# Side-chain swaps in a nanobody against UPF0102 protein HRUBRA_02194

The bacterial UPF0102 protein HRUBRA_02194 confronts a binder with mixed chemistry. Along one helix, arginines and an aspartate give way to alanines, a histidine, a leucine and a cysteine, while a nearby loop and strand mingle nonpolar side chains with more arginines. A binder has to accommodate charged and oily groups at close quarters.

The target sequence: MPNGDDYEAATARWLAARGSRILTRNYRCRAGELDIVALAGGQLRFVEVRARSNPRFASAAASVDARKQDRLRRTAAHFLACRWRGAMPPCRFDVVVWEPDAQSGKLRPRLIENAF

The starting nanobody: DVQLVESGGGLVQPGGSLRLSCAASGRTASIDIYGWFRQAPGKEREFVVAIPVDVDTDDAVSLEGRFTISRDNAKNTVYLQINSLRPEDTAVYYCASMSIRRLKYLFQSSGWDYWGQGTLVTVSS

Predicted complex (target, then binder):
């Protein structure tokens, strides 16, 4: 199974191919880490990257528990306070899950918008 | 609940500087983000700057180059340093706090849970 860095890079490329502008990756502060920060369609998107090899648990793998959600929110707040300049666009938290494709069996990304 | 008390407002000359303070008391452990808003005469309350409690006290945040927010966790106090003051900065300045769950409403006054009474800053013309 590829490591998390491989899927993060693949996700960034996949999002860019779909029209997102990648602002930063692996943004880190004391509260936590944001995998990808992207801007698309006038929306600021904080993207968490997940991977599962077992399709039976794909929906559970997409879930981000409440403690992780709060860490992601705190890290996003830090990004907004420290890195963002200008008028605030709408923001949201998305998840990209890499899970086996039913037809090919290869891990493919699926975007879950506004996951939390 | 949470009480916020601003201080440090007053009359200043153009080009001068002013430091506002906001002392928090009560259930301060529930505060995730402090912010400053201002309301000029005849205008709506507008967002100035915010700082999450996770940002260190040594990490001053400047959003417009003239406005810098900082925080002292030990004193539950947040500061707003305003430099190069202009007459258009004349306003009542409000301290506010919010929980992290409301983050998407950061720039909207309606998203903030607790407010101080405000402190008036007047920049002479």
């Amino acid at each position: 199974m590829p490591n998390g860095d491989d899927y993060e890079a693949a996700t960034a490329r996949w999002l860019a191919a779909r029209g997102s502008r990648i602002l930063t990756r692996n943004y880190r502060c004391r509260a936590g880490e944001l995998d990808i920060v992207a801007l698309a369609g006038g929306q600021l998107r904080f993207v968490e990257v997940r991977a599962r090899s077992n399709p039976r648990f794909a929906s559970a793998a997409a879930s981000v528990d409440a403690r992780k959600q709060d860490r992601l929110r705190r890290t996003a707040a830090h990004f907004l306070a420290c890195r963002w300049r200008g008028a605030m666009p709408p923001c949201r938290f998305d998840v990209v899950v890499w899970e086996p494709d039913a037809q090919s069996g290869k891990l493919r990304p699926r975007l879950i918008e506004n996951a939390f | 609940d949470v009480q916020l008390v601003e201080s440090g407002g007053g009359l200043v000359q153009p080009g001068g500087s002013l430091r506002l303070s906001c002392a928090a008391s009560g259930r301060t452990a529930s505060i995730d983000i402090y912010g400053w808003f201002r309301q000029a005469p005849g205008k709506e309350r507008e967002f100035v700057v915010a700082i999450p409690v996770d940002v260190d006290t040594d990490d001053a945040v400047s959003l417009e180059g003239r406005f810098t927010i900082s925080r002292d966790n030990a004193k539950n106090t947040v500061y707003l340093q305003i430099n190069s003051l202009r007459p258009e900065d004349t306003a009542v300045y409000y301290c506010a706090s919010m929980s992290i769950r409301r983050l998407k409403y950061l720039f909207q006054s309606s998203g903030w849970d607790y407010w101080g009474q405000g402190t008036l800053v007047t920049v002479s013309s």

Nothing here was measured: the structures and effects on binding are a prediction model's estimates, presumably sensible ones. Residues are numbered sequentially along each chain, without an antibody numbering scheme.

At the start, all three of the nanobody's CDR loops met the target's helix, and CDR3 also reached target M88 and F93. Each design was made from, and compared with, the best one so far, called the reference.

## F107Y

Binder F107, in CDR3, lay against the target's loop residue M88. Swapping it for tyrosine left predicted binding essentially unchanged, and the starting design remained the reference. Y107 kept the methionine contact, so the added hydroxyl apparently neither helped nor got in the way.

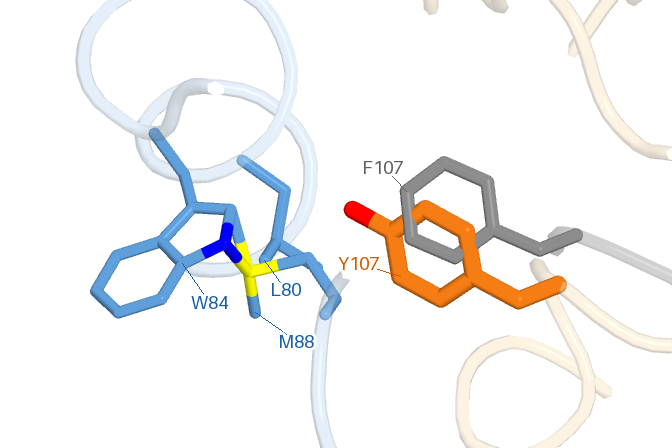
F107Y beside target L80, W84 and M88, with the old side chain in gray, the new one in orange and target residues in blue. Each close-up shows one of several predicted models, with close polar atoms joined by dashes; some don't hold up in repeat predictions, and the text doesn't count them.

## V55L

In CDR2, binder V55 touched target H78. With leucine there, the design was expected to be a stronger binder, and it became the reference.

L55 kept H78 and also reached target A81 and C82. Elsewhere, binder L63 met target R85, and binder F107 met target L80. Leucine is a carbon longer than valine and branches farther from the backbone, which probably let it cover the next turn of the helix.

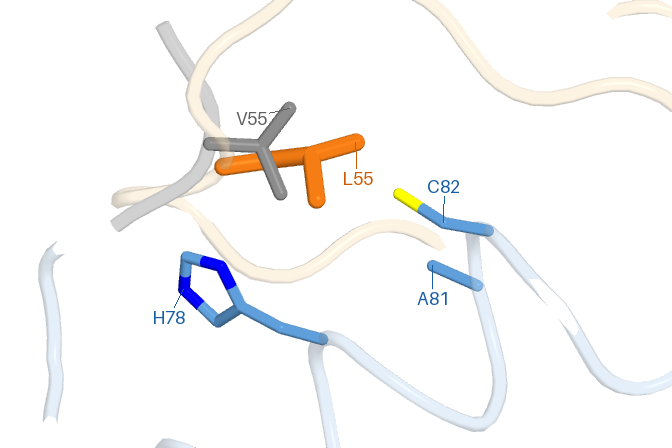
V55L with target H78, A81 and C82.

## L55R + L103R

Arginine replaced two binder leucines: L55, which lay on target H78, A81 and C82, and L103 in CDR3, which lay among target R73, A76, A77 and F93. The pair was predicted to diminish binding sharply.

The model found no reliable placement for this nanobody, leaving no new contacts to inspect. Long, charged side chains plausibly suited these largely nonpolar spots poorly, especially near target R73, but neither swap was tested alone.

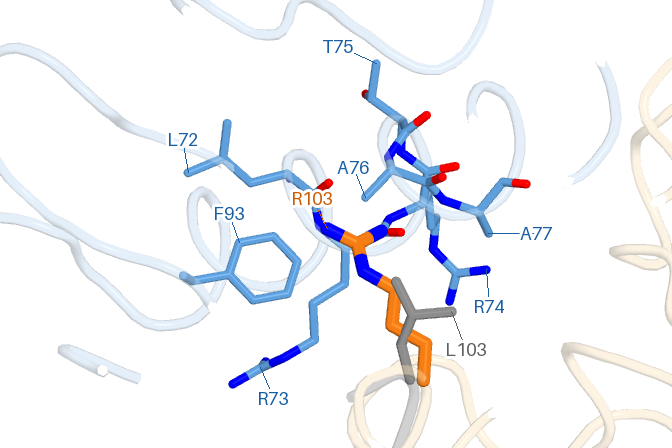
L103R, laid onto the reference pose, among target R73, A76, A77, F93 and their neighbours.

## P52A + F107I

Binder P52, in CDR2, rested on target A77, H78 and A81, while binder F107 touched target L80 and M88. Changing them to alanine and isoleucine gave what was expected to be a much weaker binder.

The nanobody shifted. A52 made no consistent contact, I107 touched target M88 and P90, and packing was lost between binder L55, L63 and R101 and target A81, R85 and D70, respectively. Proline may have braced CDR2, and the phenyl ring may have filled space that isoleucine could not, though their shares cannot be separated.

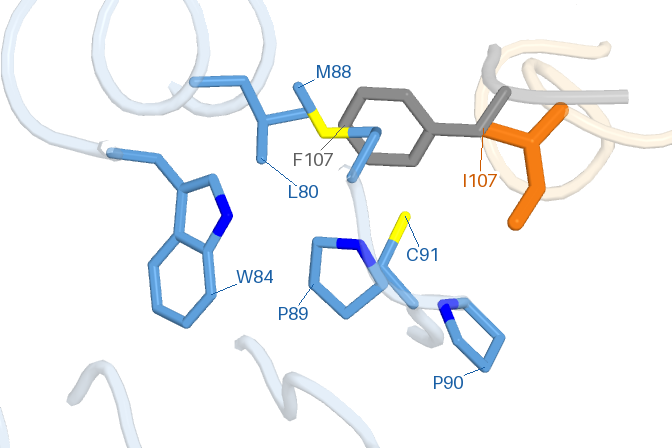
F107I with target L80, W84, M88, P89, P90 and C91.

## L55K + K104Y

This design put lysine at binder L55, over target H78, A81 and C82, and tyrosine at K104 in CDR3. K104 had lain along target R92 and F93, hydrogen bonding to target N114 and the backbone of F116. Predicted binding fell steeply.

In an altered pose, K55 had no stable partner and Y104 touched target C91. Binder F107 gained target W84, but binder F47, P52 and R101 lost their packing against target M88, A81 and D70. Either a charge on the helix patch or a bulky ring at the strand could have displaced the nanobody.

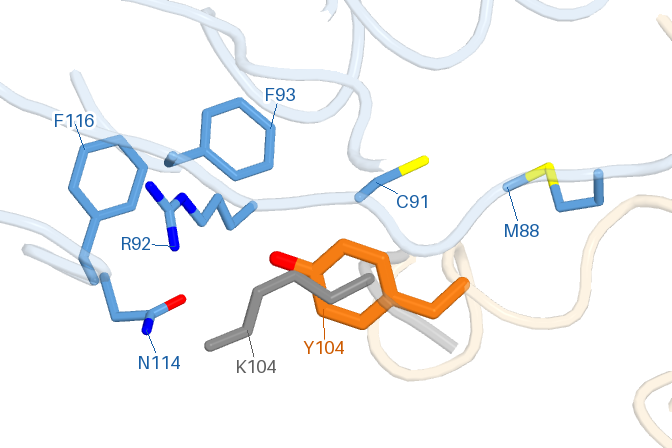
K104Y with target M88, C91, R92, F93, N114 and F116.

## L55H

Here binder L55, spanning target H78, A81 and C82, was changed alone, to histidine. The swap was predicted to diminish binding greatly.

H55 held H78 and C82 but not A81. Binder D54 gained a salt bridge to target R74, while binder P52 left A81 and binder R101 stopped packing against target D70. In this background, the flat, more polar ring seems to have changed how CDR2 sat on the helix.

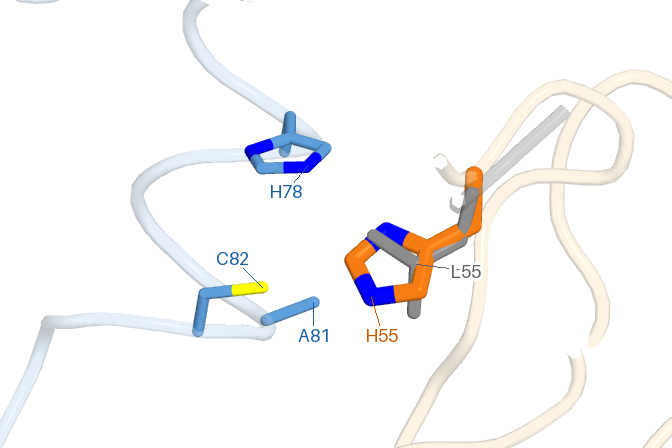
L55H beside target H78, A81 and C82.

## L55G

Glycine at binder position 55 removed the side chain that had covered target H78, A81 and C82. A far weaker binder was the expected result, and leucine stayed.

G55 only grazed H78. Binder D54 paired with target R74, and binder D56 met target C29 and hydrogen bonded to the backbone of R30. Meanwhile binder P52, R101 and K104 lost packing with target A81, D70 and F93. The new contacts apparently could not make up for the lost ones, and glycine may also have loosened the loop.

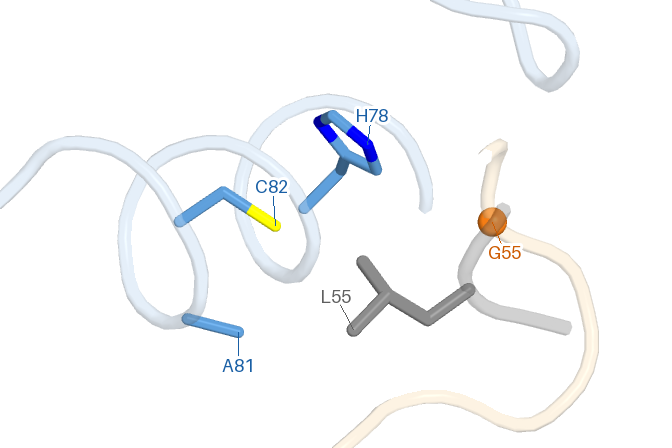
L55G with target H78, A81 and C82.

## D32L

Binder D32, in CDR1, formed a salt bridge with target R74. Leucine in its place was predicted to diminish binding severely.

No trustworthy pose emerged, so contacts cannot explain the result. The swap both removed a charge and put a branched, oily group beside an arginine, so it did not establish that the salt bridge itself was needed.

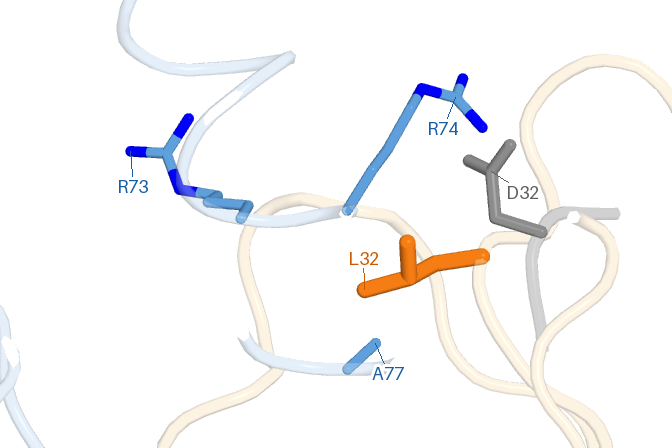
D32L near target R73, R74 and A77.

## D56A + K104I

Two charged binder residues became nonpolar. D56, in CDR2, had formed a salt bridge with target R30, and K104 had lain on target R92 and F93, with hydrogen bonds to N114 and the F116 backbone. Together the swaps were predicted to boost binding, and both joined V55L in the reference.

A56 only brushed R30, and I104 settled against target C91 and F93. Binder L55 lost target A81, and binder L63 lost target R85. Isoleucine may suit the nonpolar side of this strand better than a lysine next to target R92, but the gain belongs to the pair.

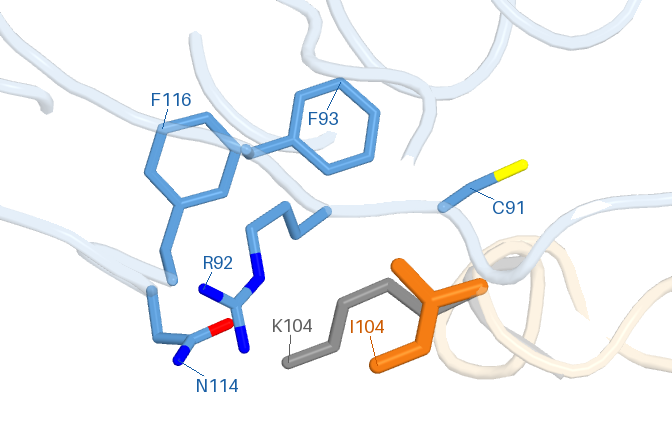
K104I with target C91, R92, F93, N114 and F116.

## I104V

Binder I104, against target C91 and F93, was shortened to valine. The design was expected to bind about as well as the reference, which kept isoleucine. V104 retained both contacts and also touched target R92, suggesting that either branched, nonpolar side chain could serve this strand.

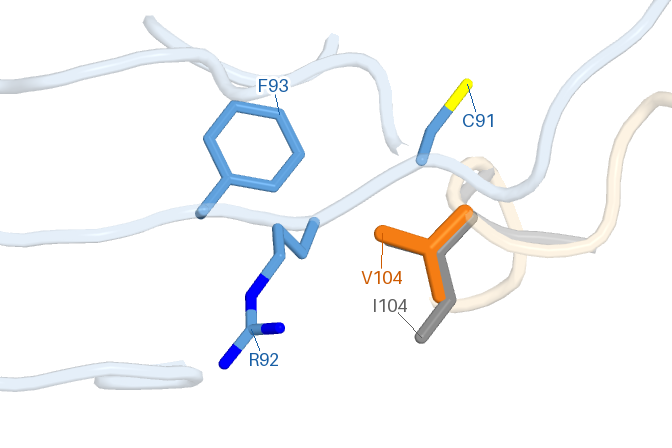
I104V against target C91, R92 and F93.

## L106F

In CDR3, binder L106 touched target L80. Phenylalanine there was expected to make a stronger binder, and the swap was carried into the reference.

F106 covered target A81 as well as L80, and its binder neighbour F107 gained target W84. Alanine's small side chain leaves room on a helix surface, and the broad ring probably filled that room more completely than leucine had.

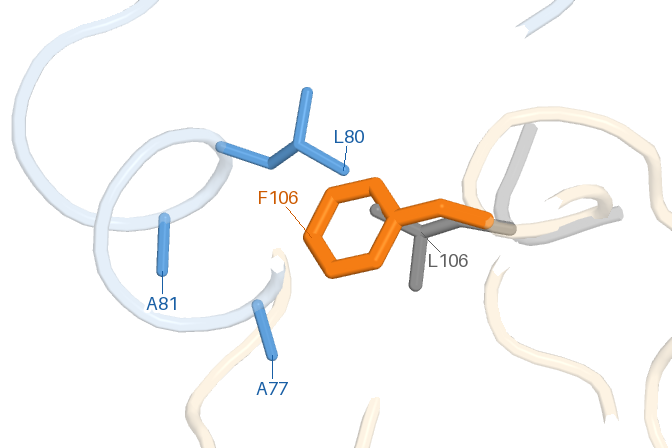
L106F with target A77, L80 and A81.

## L55H on the updated reference

Binder L55, by now touching only target H78 and C82, was again swapped for histidine. This time predicted binding hardly moved, and leucine was retained.

H55 kept both contacts, although binder D54 and R101 lost packing against target H78 and D70. The same swap had earlier carried a large predicted cost. Perhaps position 55 mattered less once binder F106 covered target A81, but D56A and K104I had also arrived in between, so the cause is uncertain.

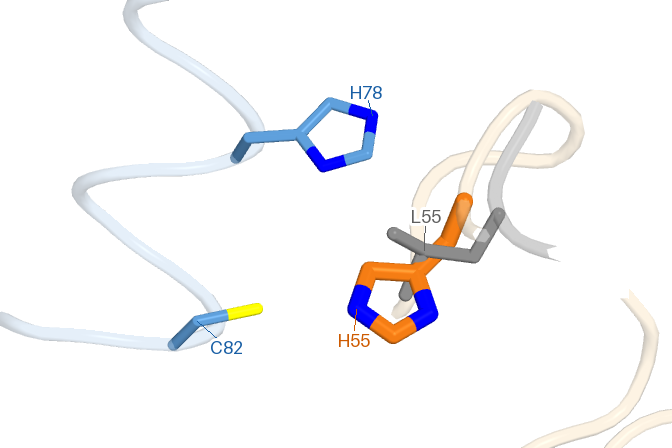
L55H with target H78 and C82.

## I100V

Binder I100, in CDR3, leaned on target R73 and R74. Trimming it to valine made no appreciable difference to predicted binding, so the reference stood. V100 touched both arginines, and binder I33 gained target A77. The smaller side chain was presumably enough to meet the arginines' hydrocarbon stems.

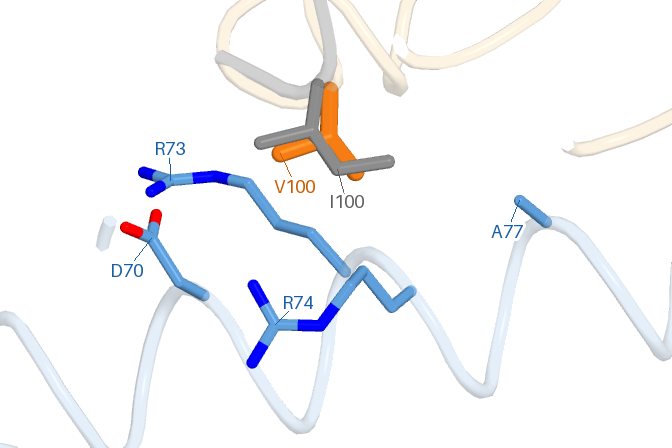
I100V with target D70, R73, R74 and A77.

## D54Q + L103Y

Glutamine replaced binder D54, a CDR2 residue that touched and hydrogen bonded to target H78. Tyrosine replaced binder L103, then nestled among target R73, A77, L80 and F93. This design was expected to be a much weaker binder.

It could not be placed on the target with confidence. A rigid, hydroxyl-tipped ring may have been too large for leucine's niche, though a contribution from D54Q cannot be excluded.

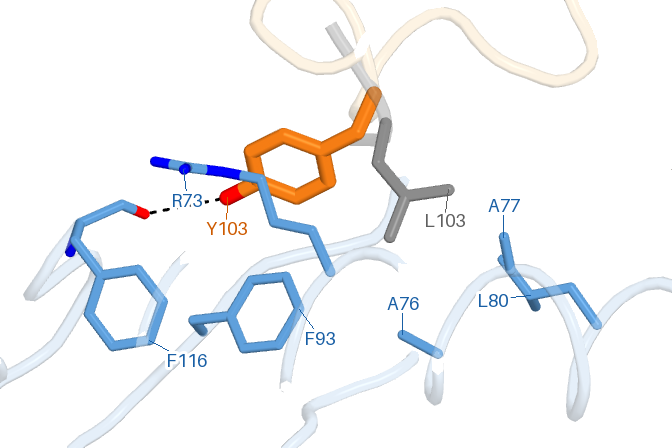
L103Y among target R73, A76, A77, L80, F93 and F116.

## D32A

Binder D32, still paired with target R74, was cut back to alanine. Binding was predicted to stay about level, and the swap was not adopted.

A32 had no lasting contact. Binder I33 gained target A77, while binder P52 and D54 let go of target H78. The salt bridge thus looked dispensable, at least here. The earlier loss with leucine may have reflected its oily bulk, although that swap was made in a different background.

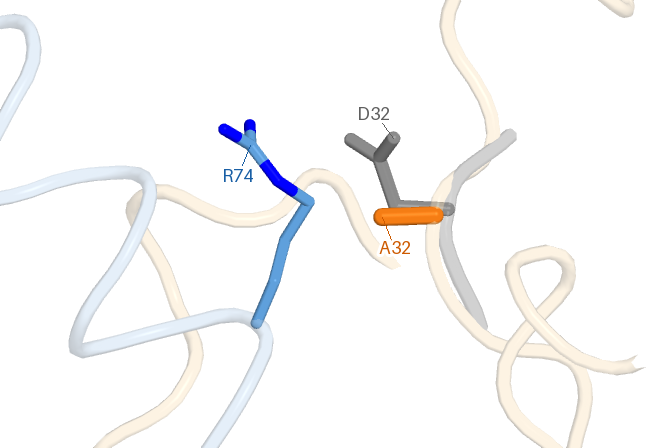
D32A beside target R74.

## D54K + A56D

In CDR2, lysine replaced binder D54, the hydrogen-bond partner of target H78, and aspartate returned in place of binder A56, which skimmed target R30. The predicted effect was neutral, leaving the reference as it was.

Neither new residue engaged the target consistently, and binder P52 and R101 lost packing against target H78 and D70. Restoring D56 did not restore its salt bridge. Both positions probably lay near the rim, where charges can remain in water.

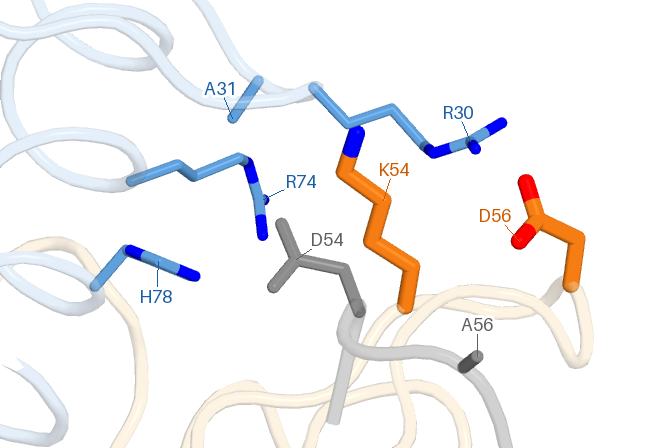
D54K + A56D with target R30, A31, R74 and H78.

## A50D

Binder A50, in CDR2, made only glancing contact with target A81. Aspartate there was predicted to diminish binding drastically.

With no dependable pose, the reason is conjecture. A carboxylate may have been forced against the nonpolar patch around A81, cut off from water and without a partner, or it may have disturbed the nanobody's own packing.

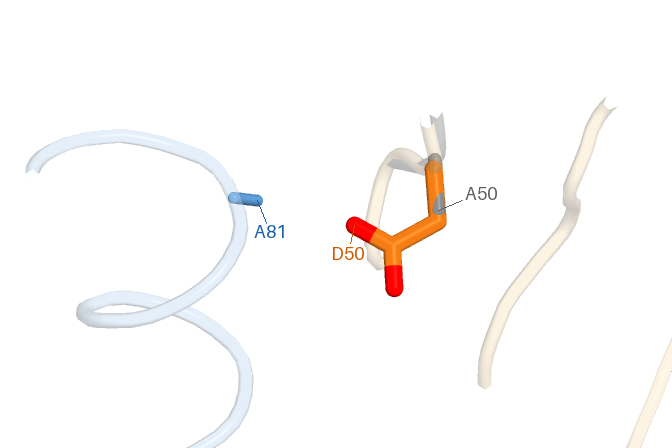
A50D, laid onto the reference pose, beside target A81.

## I100M

Methionine replaced binder I100 against target R73 and R74. The design was expected to be neither a stronger nor a weaker binder, and isoleucine stayed.

M100 kept both arginines and reached target A77, while binder P52 and D54 lost their contacts with target H78. Taken with the valine result, this suggested a position tolerant of nonpolar side chains of different lengths.

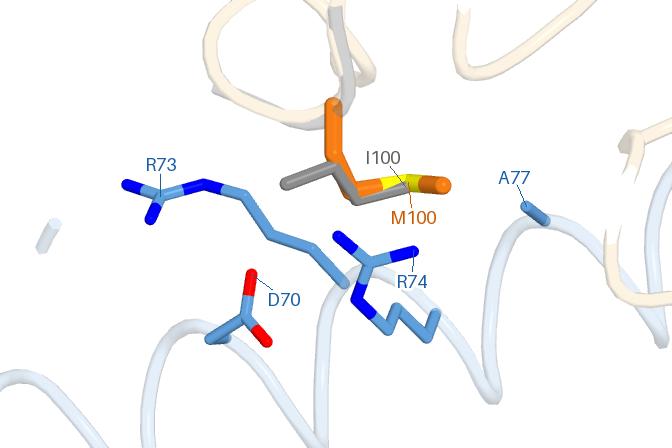
I100M with target D70, R73, R74 and A77.

## V55L + D56A + K104I + L106F

The best design overall carried these four swaps. It was expected to be a far stronger binder than the starting nanobody, and its interface was predicted with confidence.

Its sequence: DVQLVESGGGLVQPGGSLRLSCAASGRTASIDIYGWFRQAPGKEREFVVAIPVDLATDDAVSLEGRFTISRDNAKNTVYLQINSLRPEDTAVYYCASMSIRRLIYFFQSSGWDYWGQGTLVTVSS

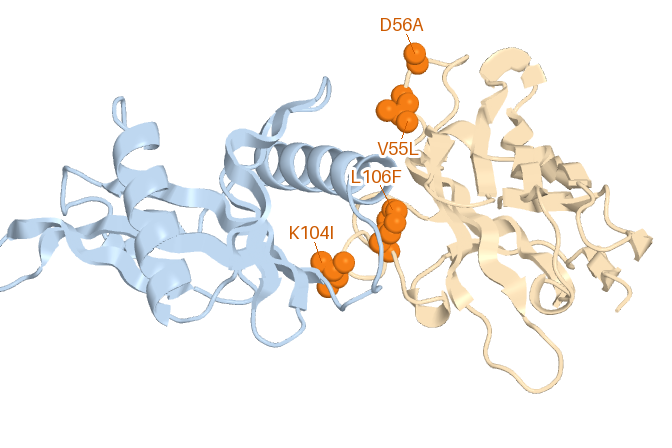
The whole final complex, with the target in pale blue, the binder in pale orange and the side chains that differ from the start as orange spheres.

For this target, the predictions favor nonpolar cover over the helix from A77 to C82 and the adjoining W84, M88, C91 and F93. The binder's CDR3 supplies much of it, with leucine at 103 between helix and strand, isoleucine or valine at 104 on the strand, and aromatic rings at 106 and 107 around target L80. In CDR2 they favor keeping proline at 52, a small uncharged residue at 50 and leucine at 55, where histidine was tolerated only in the later background.

The edges appear more forgiving. Binder position 100 accepted isoleucine, valine or methionine, and the polar contacts of binder positions 32, 54 and 56 could be given up in at least one design without a predicted penalty. Binder R101 kept its salt bridge to target D70, but was never swapped.

The predictions argue against aspartate at binder position 50, glycine at 55 and leucine at 32. Less certainly, because the swaps came in pairs, they also discourage positive charge at 55, arginine or tyrosine at 103, tyrosine at 104, and giving up the rings at 52 and 107 together.